Shaping a nanobody against a bacterial ABM domain-containing protein

An aspartate sits in the middle of this site, a charged residue on a helix beside a patch of hydrophobic side chains. It belongs to our target, a bacterial ABM domain-containing protein, and our binder is a nanobody. Every structure here is predicted, and every binding outcome is inferred from those predictions rather than measured.

Target sequence: MSEYFAIVSFELNDKNLLNDWKVFSKEIDEDISQADGFISRDSGIDENGKVYCLVKWQSEAHQQNFRKQLEANENWPKTMERFGTIANMSTMTPNNLEVL

Starting nanobody: QVQLVETGGGLVQPGGSLRLSCTASGFTVEDYAMNWVRQAPGKGLEWLSGIIRVFGLSYYADSVKGRFTISRDNAKNTLYLQMNSLQPDDTAVYFCAKAARGSPGAFDIRNFDIWGQGTQVTVSS

Structure prediction before any mutation:
């Protein structure tokens, strides 16, 4: 099975929220490290201020199972609400890649 | 003053059920990975279940998967463990514990910095 990248990008609601993102992103790191099939996560920002989150999984199936668990959890609406206080949700763009 | 207090232990017959509660003071359970651990007589600590803080996902040791359910009520600042199909080898003192923030091991017992006093569960005919 090929390894898999789940990538999401977004713009911040305000440039001043970068530190809030850094804090939230570290909390995400702690949680996601427990997921079955998780390999690594990094978050970065490009020259235009767009934030990227790159998560590597052992397979697409592992990523899909994790996403199903997230979306089914009662905590999901609160997590998305918090995310929306930092990220401009209308700019959120997924880009999922099979690792070559 | 941070504190965890477990309640709900007791004597139950094999096949029975119990619900343990763990109420936190001095911190918000939602902000941390929260865990249940047990210690059977003469045995070491066994991690049973945990719930992670941001995503709220629940994880289980193989020994209890399918029989035990962890949950939390953020409004009551309380963690629960619903235990079904109890058997004599489930007899133990059950603890709730808070994982330290910023540590890589949310379910690693060595990372638990606040523990409750424990509640006795006895499964016997």
């Amino acid at each position: 099975m090929s390894e898999y990248f789940a990538i999401v990008s977004f713009e911040l609601n305000d440039k001043n929220l970068l530190n809030d993102w850094k804090v939230f992103s570290k909390e995400i790191d702690e949680d996601i490290s427990q997921a079955d099939g998780f390999i690594s996560r990094d978050s970065g920002i490009d020259e235009n201020g767009k934030v990227y989150c790159l998560v590597k999984w052992q397979s697409e199936a592992h990523q899909q199972n994790f996403r199903k668990q997230l979306e089914a959890n009662e905590n999901w609406p609160k997590t998305m609400e918090r995310f929306g206080t930092i990220a401009n949700m209308s700019t959120m763009t997924p880009n999922n890649l099979e690792v070559l | 003053q941070v504190q965890l207090v477990e309640t709900g232990g007791g004597l139950v017959q094999p096949g029975g059920s119990l619900r343990l509660s763990c109420t936190a003071s001095g911190f918000t359970v939602e902000d941390y990975a929260m865990n249940w651990v047990r210690q059977a007589p003469g045995k070491g600590l066994e991690w049973l279940s945990g719930i992670i803080r941001v995503f709220g996902l629940s994880y289980y040791a193989d020994s209890v998967k399918g029989r035990f359910t962890i949950s939390r009520d953020n409004a009551k600042n309380t963690l629960y463990l619903q235990m079904n199909s109890l058997q004599p080898d489930d007899t133990a003192v059950y603890f709730c514990a808070k994982a330290a923030r910023g540590s890589p091991g949310a379910f690693d017992i060595r990372n638990f910095d606040i523990w409750g006093q424990g509640t006795q569960v006895t499964v016997s005919s």

Numbering runs sequentially along each chain and follows no antibody scheme. The aspartate is target Asp31, and it hydrogen-bonds to the backbone of Arg53, Val54 and Phe55 in the binder's CDR2 loop. The target's hydrophobic patch includes Phe24, Ile28, Phe66 and Leu70. The binder's CDR3 meets target Glu30 and Gln34, while CDR1 reaches target Lys78. Each mutant is made from the running best and compared with it, beginning with the starting nanobody.

1. Problem: Does G105N, in CDR3, reduce the binder's affinity for the target? Solution: No, predicted affinity seems steady. Gly105 has no lasting contact with the target, whereas the asparagine hydrogen-bonds to target Gln34. Both amides could bond to water instead, so the exchange may gain little. We leave the swap behind.

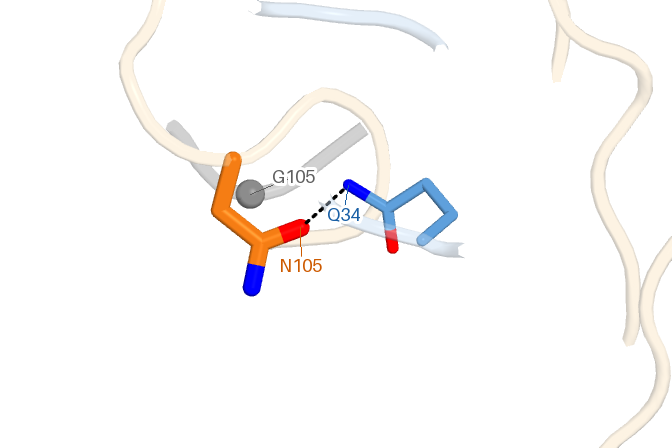
G105N beside target Gln34, with the old side chain in gray, the new one in orange and the target's residues in blue. In every panel, a dashed line is a polar contact in that particular model; the text counts only contacts that most of the models share.

2. Problem: Which direction does binding move with S103T, in CDR3? Solution: Nowhere; predicted binding stays about flat. Serine only grazes target Glu30, and threonine does the same, so its extra methyl group apparently finds nothing to cover. The running best is unchanged.

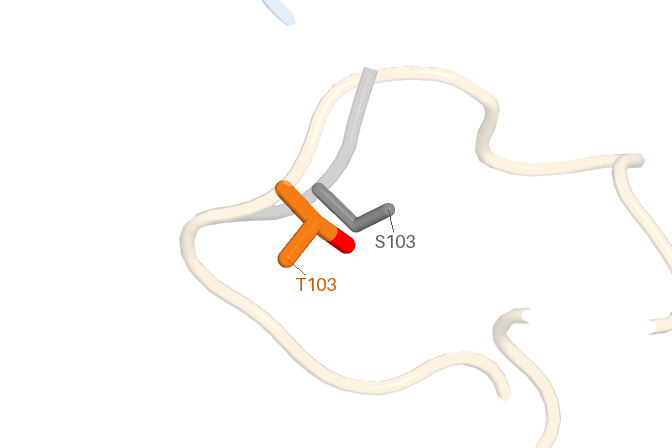
S103T, with no target residue close enough to be drawn.

3. Problem: Should we consider the CDR1 mutant E30F a downgrade from the running best? Solution: No, it is predicted to be essentially a lateral move. The binder's Glu30 lies against target Lys78 and forms a salt bridge with it. Phenylalanine gives that up and merely brushes target Glu74, Asn75 and Lys78, which suggests that the bridge contributes little. Glutamate stays.

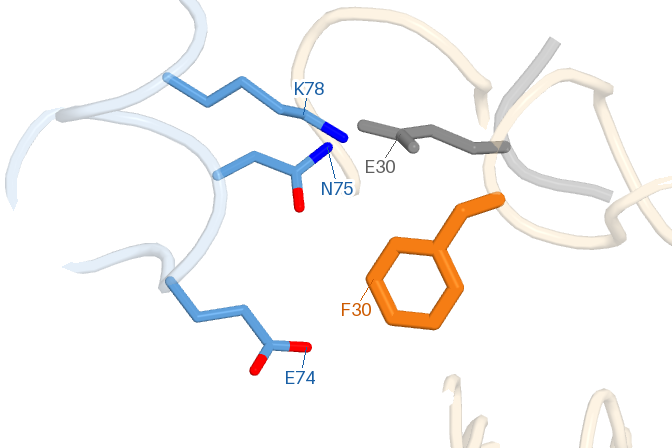
E30F with target Glu74, Asn75 and Lys78.

4. Problem: Determine whether binding rises after G56H, in CDR2. Solution: No, computed binding stays about level. Histidine keeps glycine's backbone hydrogen bond to target Asn73 and leans on target Asn75. Elsewhere, binder Phe55 trades target Thr79 for Trp76, binder Val54 loses its backbone bond to target Asn75, and binder Glu30 no longer rests against target Lys78. Gains and losses may cancel, and we keep glycine.

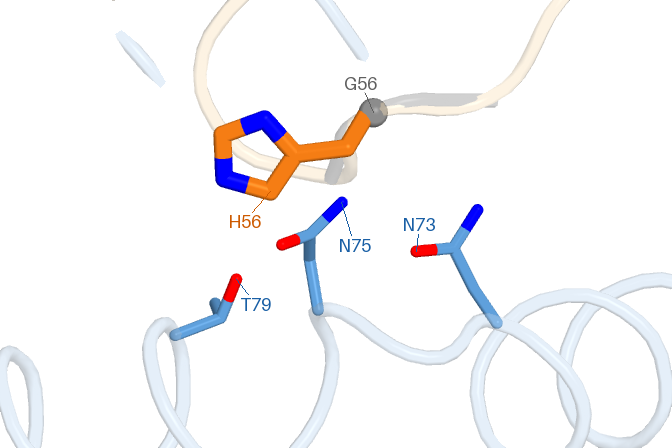
G56H with target Asn73, Asn75 and Thr79.

5. Problem: Does F55L, in CDR2, reduce affinity? Solution: Yes, predicted affinity drops sharply. Phe55 nestles among target Ile28, Asp31, Phe66, Leu70 and Thr79 while its backbone bonds to that aspartate. With leucine, the binder cannot be placed reliably on the target. Leucine is hydrophobic too, so the ring's size and flat shape probably matter. The swap is discarded.

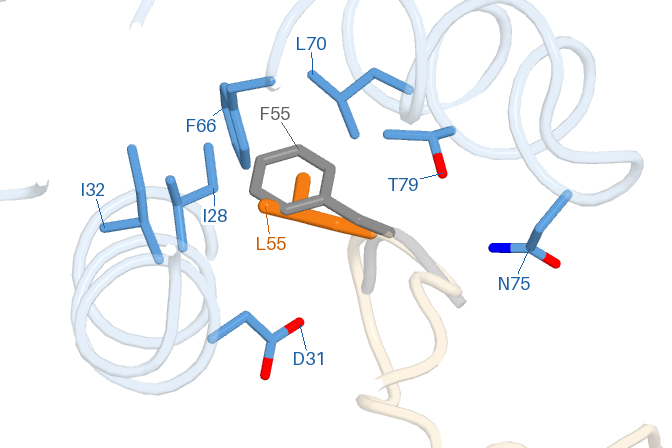
F55L with target Ile28, Asp31, Ile32, Phe66, Leu70, Asn75 and Thr79.

6. Problem: Which way does binding move with S103G, in CDR3? Solution: Neither way; the prediction is about the same. Glycine loses serine's glancing touch on target Glu30 and makes no stable contact of its own. Since threonine also makes little difference, this side chain seems to bear little load. Serine remains.

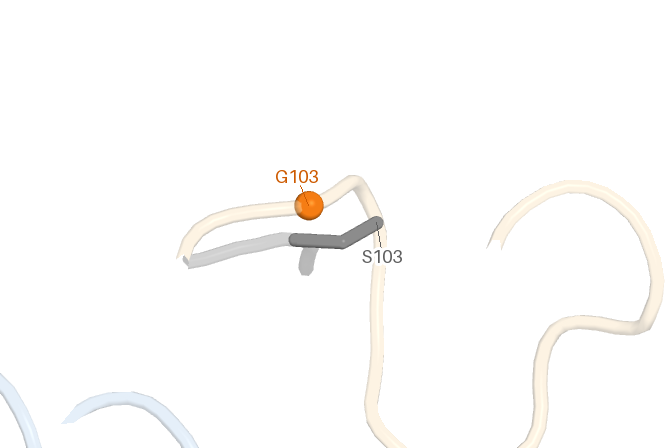
S103G, with no target residue near enough to appear.

7. Problem: We would like to know whether V54P, in CDR2, is a downgrade. Solution: Yes, a large predicted downgrade. Val54 touches target Phe24, Glu27 and Asp31, and its backbone bonds to target Asp31, Asn75 and Thr79. The mutant yields no trustworthy bound arrangement. Proline lacks an amide hydrogen and restricts the backbone, so it plausibly disrupts those bonds. We set it aside.

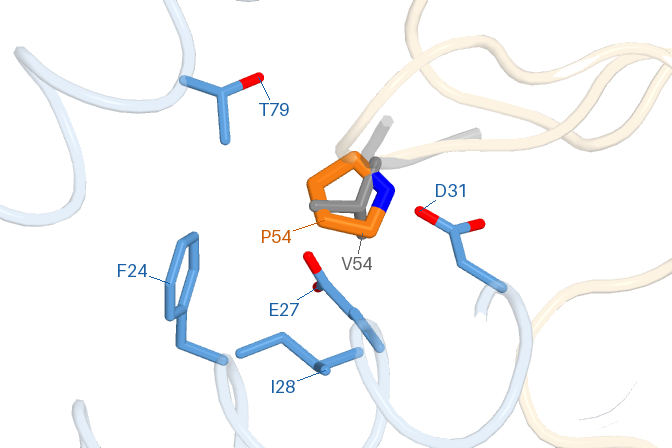
V54P with target Phe24, Glu27, Ile28, Asp31 and Thr79.

8. Problem: Determine whether binding rises after V54L, at the same position. Solution: Yes, predicted binding rises. Leucine preserves valine's backbone bonds and its contacts with target Phe24 and Glu27, but its side chain now meets target Ile28 and Thr79 in place of Asp31. The longer side chain likely reaches surface better suited to a hydrocarbon. Binder Glu30 loses its close packing with target Lys78. This mutant becomes the running best.

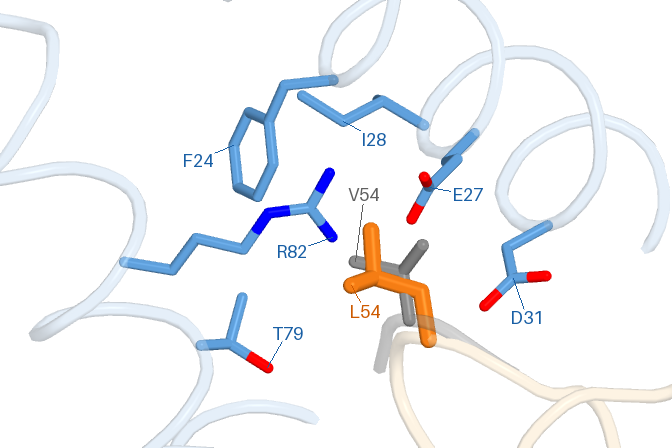
V54L with target Phe24, Glu27, Ile28, Asp31, Thr79 and Arg82.

9. Problem: Does G56S, in CDR2, reduce affinity? Solution: Yes, modelled affinity decreases. Serine retains the backbone bond to target Asn73 and adds contact with target Asn75, so the contacts do not explain the loss. Perhaps the loop depends more on glycine's flexibility with Leu54 present than it does with Val54, where histidine is tolerated. Gly56 stays.

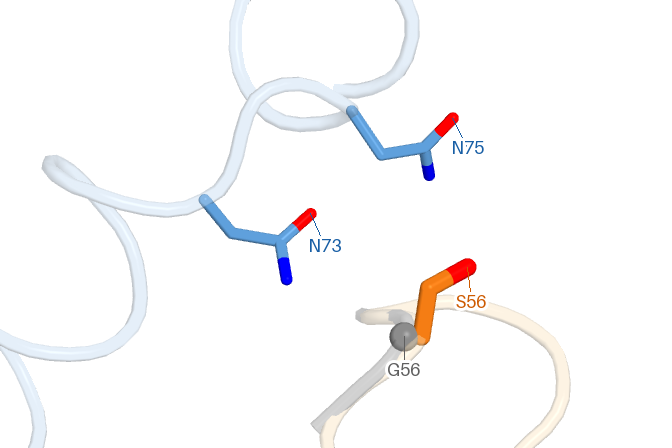
G56S with target Asn73 and Asn75.

10. Problem: Which direction does binding move with I52Y and G56Q together, both in CDR2? Solution: Steeply downward, in the prediction. Ile52 rests against target Asp31, and tyrosine extends that contact to target Gln34. Gln56 keeps the backbone bond to target Asn73 and both touches and hydrogen-bonds to target Asn75. These added contacts do not account for the fall. The extra bulk may strain the loop, but we cannot blame either swap alone, and neither is kept.

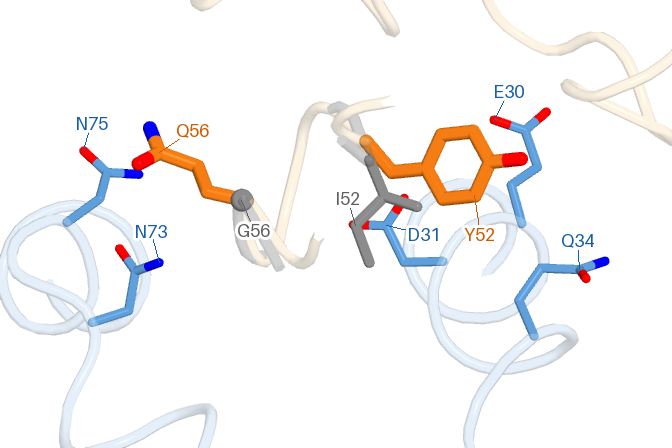
I52Y and G56Q with target Glu30, Asp31, Gln34, Asn73 and Asn75.

11. Problem: Should F55Y, in CDR2, count as a downgrade from the running best? Solution: Yes, it is a predicted downgrade. Tyrosine meets the same target residues as phenylalanine and keeps the backbone bond to target Asp31, so no lost contact explains it. Its hydroxyl may be costly to bury near target Ile28, Phe66 and Leu70. Taken with F55L, this suggests a preference for a nonpolar ring. Phe55 is retained.

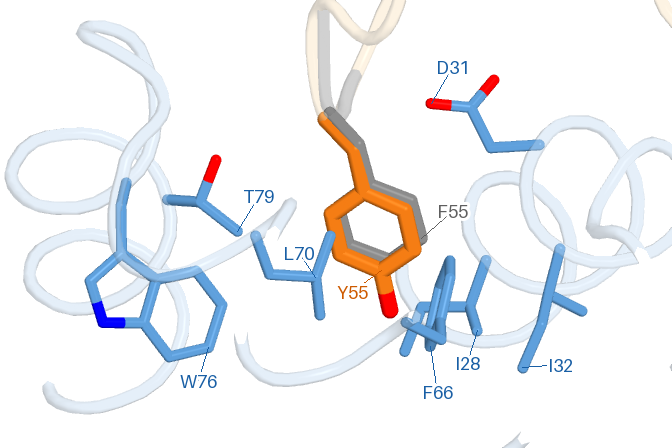
F55Y with target Ile28, Asp31, Ile32, Phe66, Leu70, Trp76 and Thr79.

12. Problem: Determine whether binding rises after the CDR2 pair F55E and L57I. Solution: No, predicted binding falls a long way. In the running best, Phe55 occupies the hydrophobic patch and Leu57 lies across target Phe66, Gln69, Leu70 and Asn73. The mutant has no dependable placement from which to read contacts. A carboxylate among nonpolar groups and near target Asp31 is a likely liability, though isoleucine's different branching could also contribute. Both swaps are dropped.

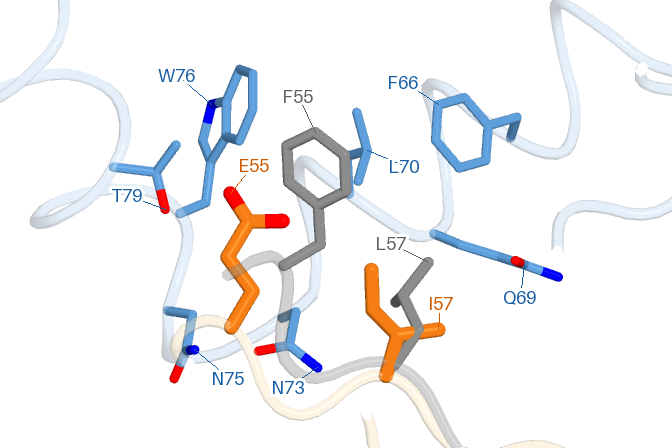
F55E and L57I laid onto the earlier design's pose, with target Phe66, Gln69, Leu70, Asn73, Asn75, Trp76 and Thr79.

13. Problem: Does I52N, in CDR2, reduce affinity? Solution: No, predicted affinity increases. Like isoleucine, asparagine sits against target Asp31, and it adds a hydrogen bond to target Gln34. A compact amide probably suits this polar stretch of helix better than a hydrocarbon does. Asn52 joins Leu54 in the running best.

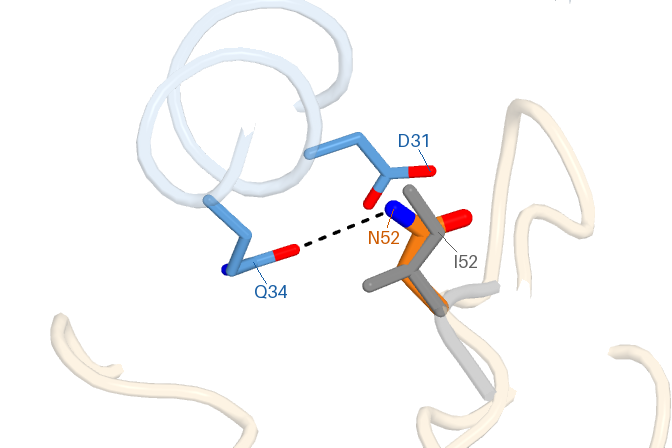
I52N with target Asp31 and Gln34.

14. Problem: Which way does binding move with G105N, now that Asn52 and Leu54 are present? Solution: Nowhere; computed binding stays roughly flat. Asparagine again hydrogen-bonds to target Gln34, where glycine has no persistent contact, and again that bond alone seems insufficient. The running best stands.

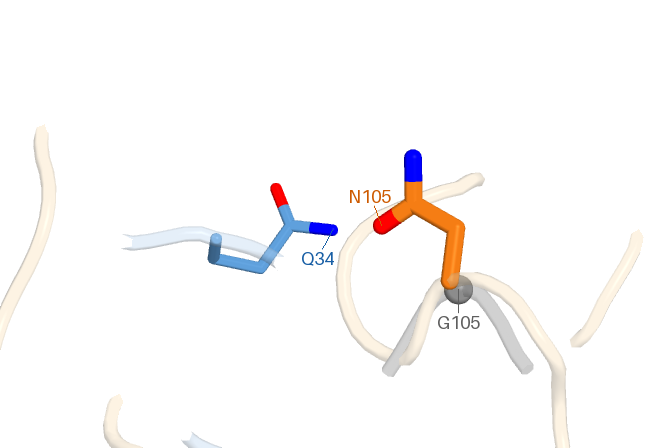
G105N with target Gln34.

15. Problem: We would like to know whether G56F, in CDR2, is a downgrade. Solution: Yes, the prediction makes it one. Phenylalanine holds the backbone bond to target Asn73 and presses on target Asn75. Binder Leu54 loses its backbone bond to that same Asn75, binder Phe55 shifts from target Thr79 to Trp76, and binder Leu57 parts from target Asn73. Histidine causes similar shifts without penalty alongside Val54, so the cost may depend on the surrounding loop. We keep glycine.

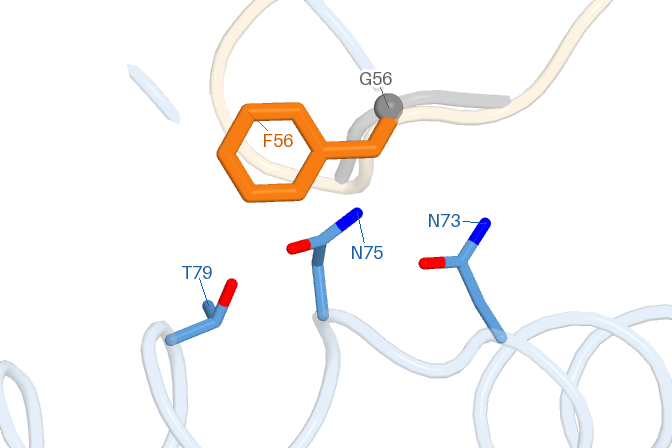
G56F with target Asn73, Asn75 and Thr79.

16. Problem: Determine whether binding rises after G105N and A106V together, in CDR3. Solution: Yes, predicted binding rises. Where glycine has no firm contact, Asn105 both hydrogen-bonds to target Gln34 and lies against it. Ala106 only skims that glutamine, whereas Val106 settles on target Glu30. Binder Tyr59 loses its contact with target Gln34. Since G105N alone is neutral on this same running best, the gain appears to need valine, either for its own packing or in partnership with asparagine. Both swaps are carried forward.

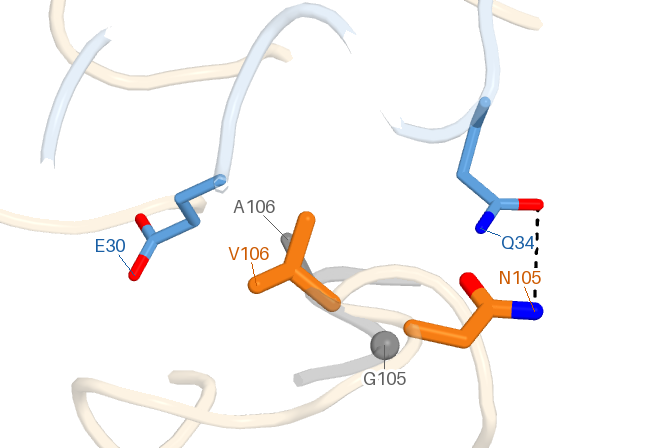
G105N and A106V with target Glu30 and Gln34.

The overall best design carries I52N, V54L, G105N and A106V. It is predicted to bind far better than the starting nanobody, and its interface is modelled with confidence.

Final sequence: QVQLVETGGGLVQPGGSLRLSCTASGFTVEDYAMNWVRQAPGKGLEWLSGINRLFGLSYYADSVKGRFTISRDNAKNTLYLQMNSLQPDDTAVYFCAKAARGSPNVFDIRNFDIWGQGTQVTVSS

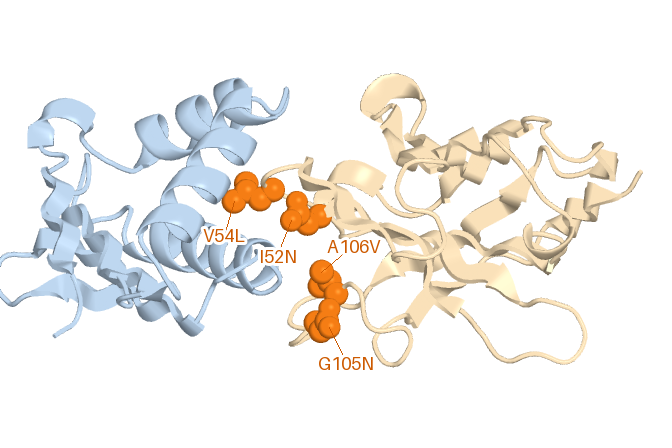
The whole final complex, with the target in pale blue, the binder in pale orange and the side chains that differ from the start as orange spheres.

What, then, does this target want from a binder? The predictions favor a CDR2 whose backbone at positions 53 to 55 hydrogen-bonds to target Asp31, with nonpolar side chains covering the patch beside it. They prefer leucine at 54, reaching target Phe24, Ile28 and Thr79, and phenylalanine at 55, against target Ile28, Phe66 and Leu70. Binder Leu57 extends that cover, and binder Arg53 forms a salt bridge with target Glu27 in the final model, though neither is tested alone.

Along the polar edge, the predictions favor a compact amide at binder position 52, which in the final model bonds to the backbone of target Asp31. In CDR3 they favor Asn105 paired with Val106, meeting target Gln34 and Glu30 respectively. Binder positions 30 and 103 seem indifferent to the swaps tried.

The predictions argue against proline at binder position 54, against leucine or tyrosine at 55, and against the pairs I52Y with G56Q and F55E with L57I. Position 56 is best left as glycine: every replacement tried adds contact with target Asn75, yet none of those mutants improves predicted binding.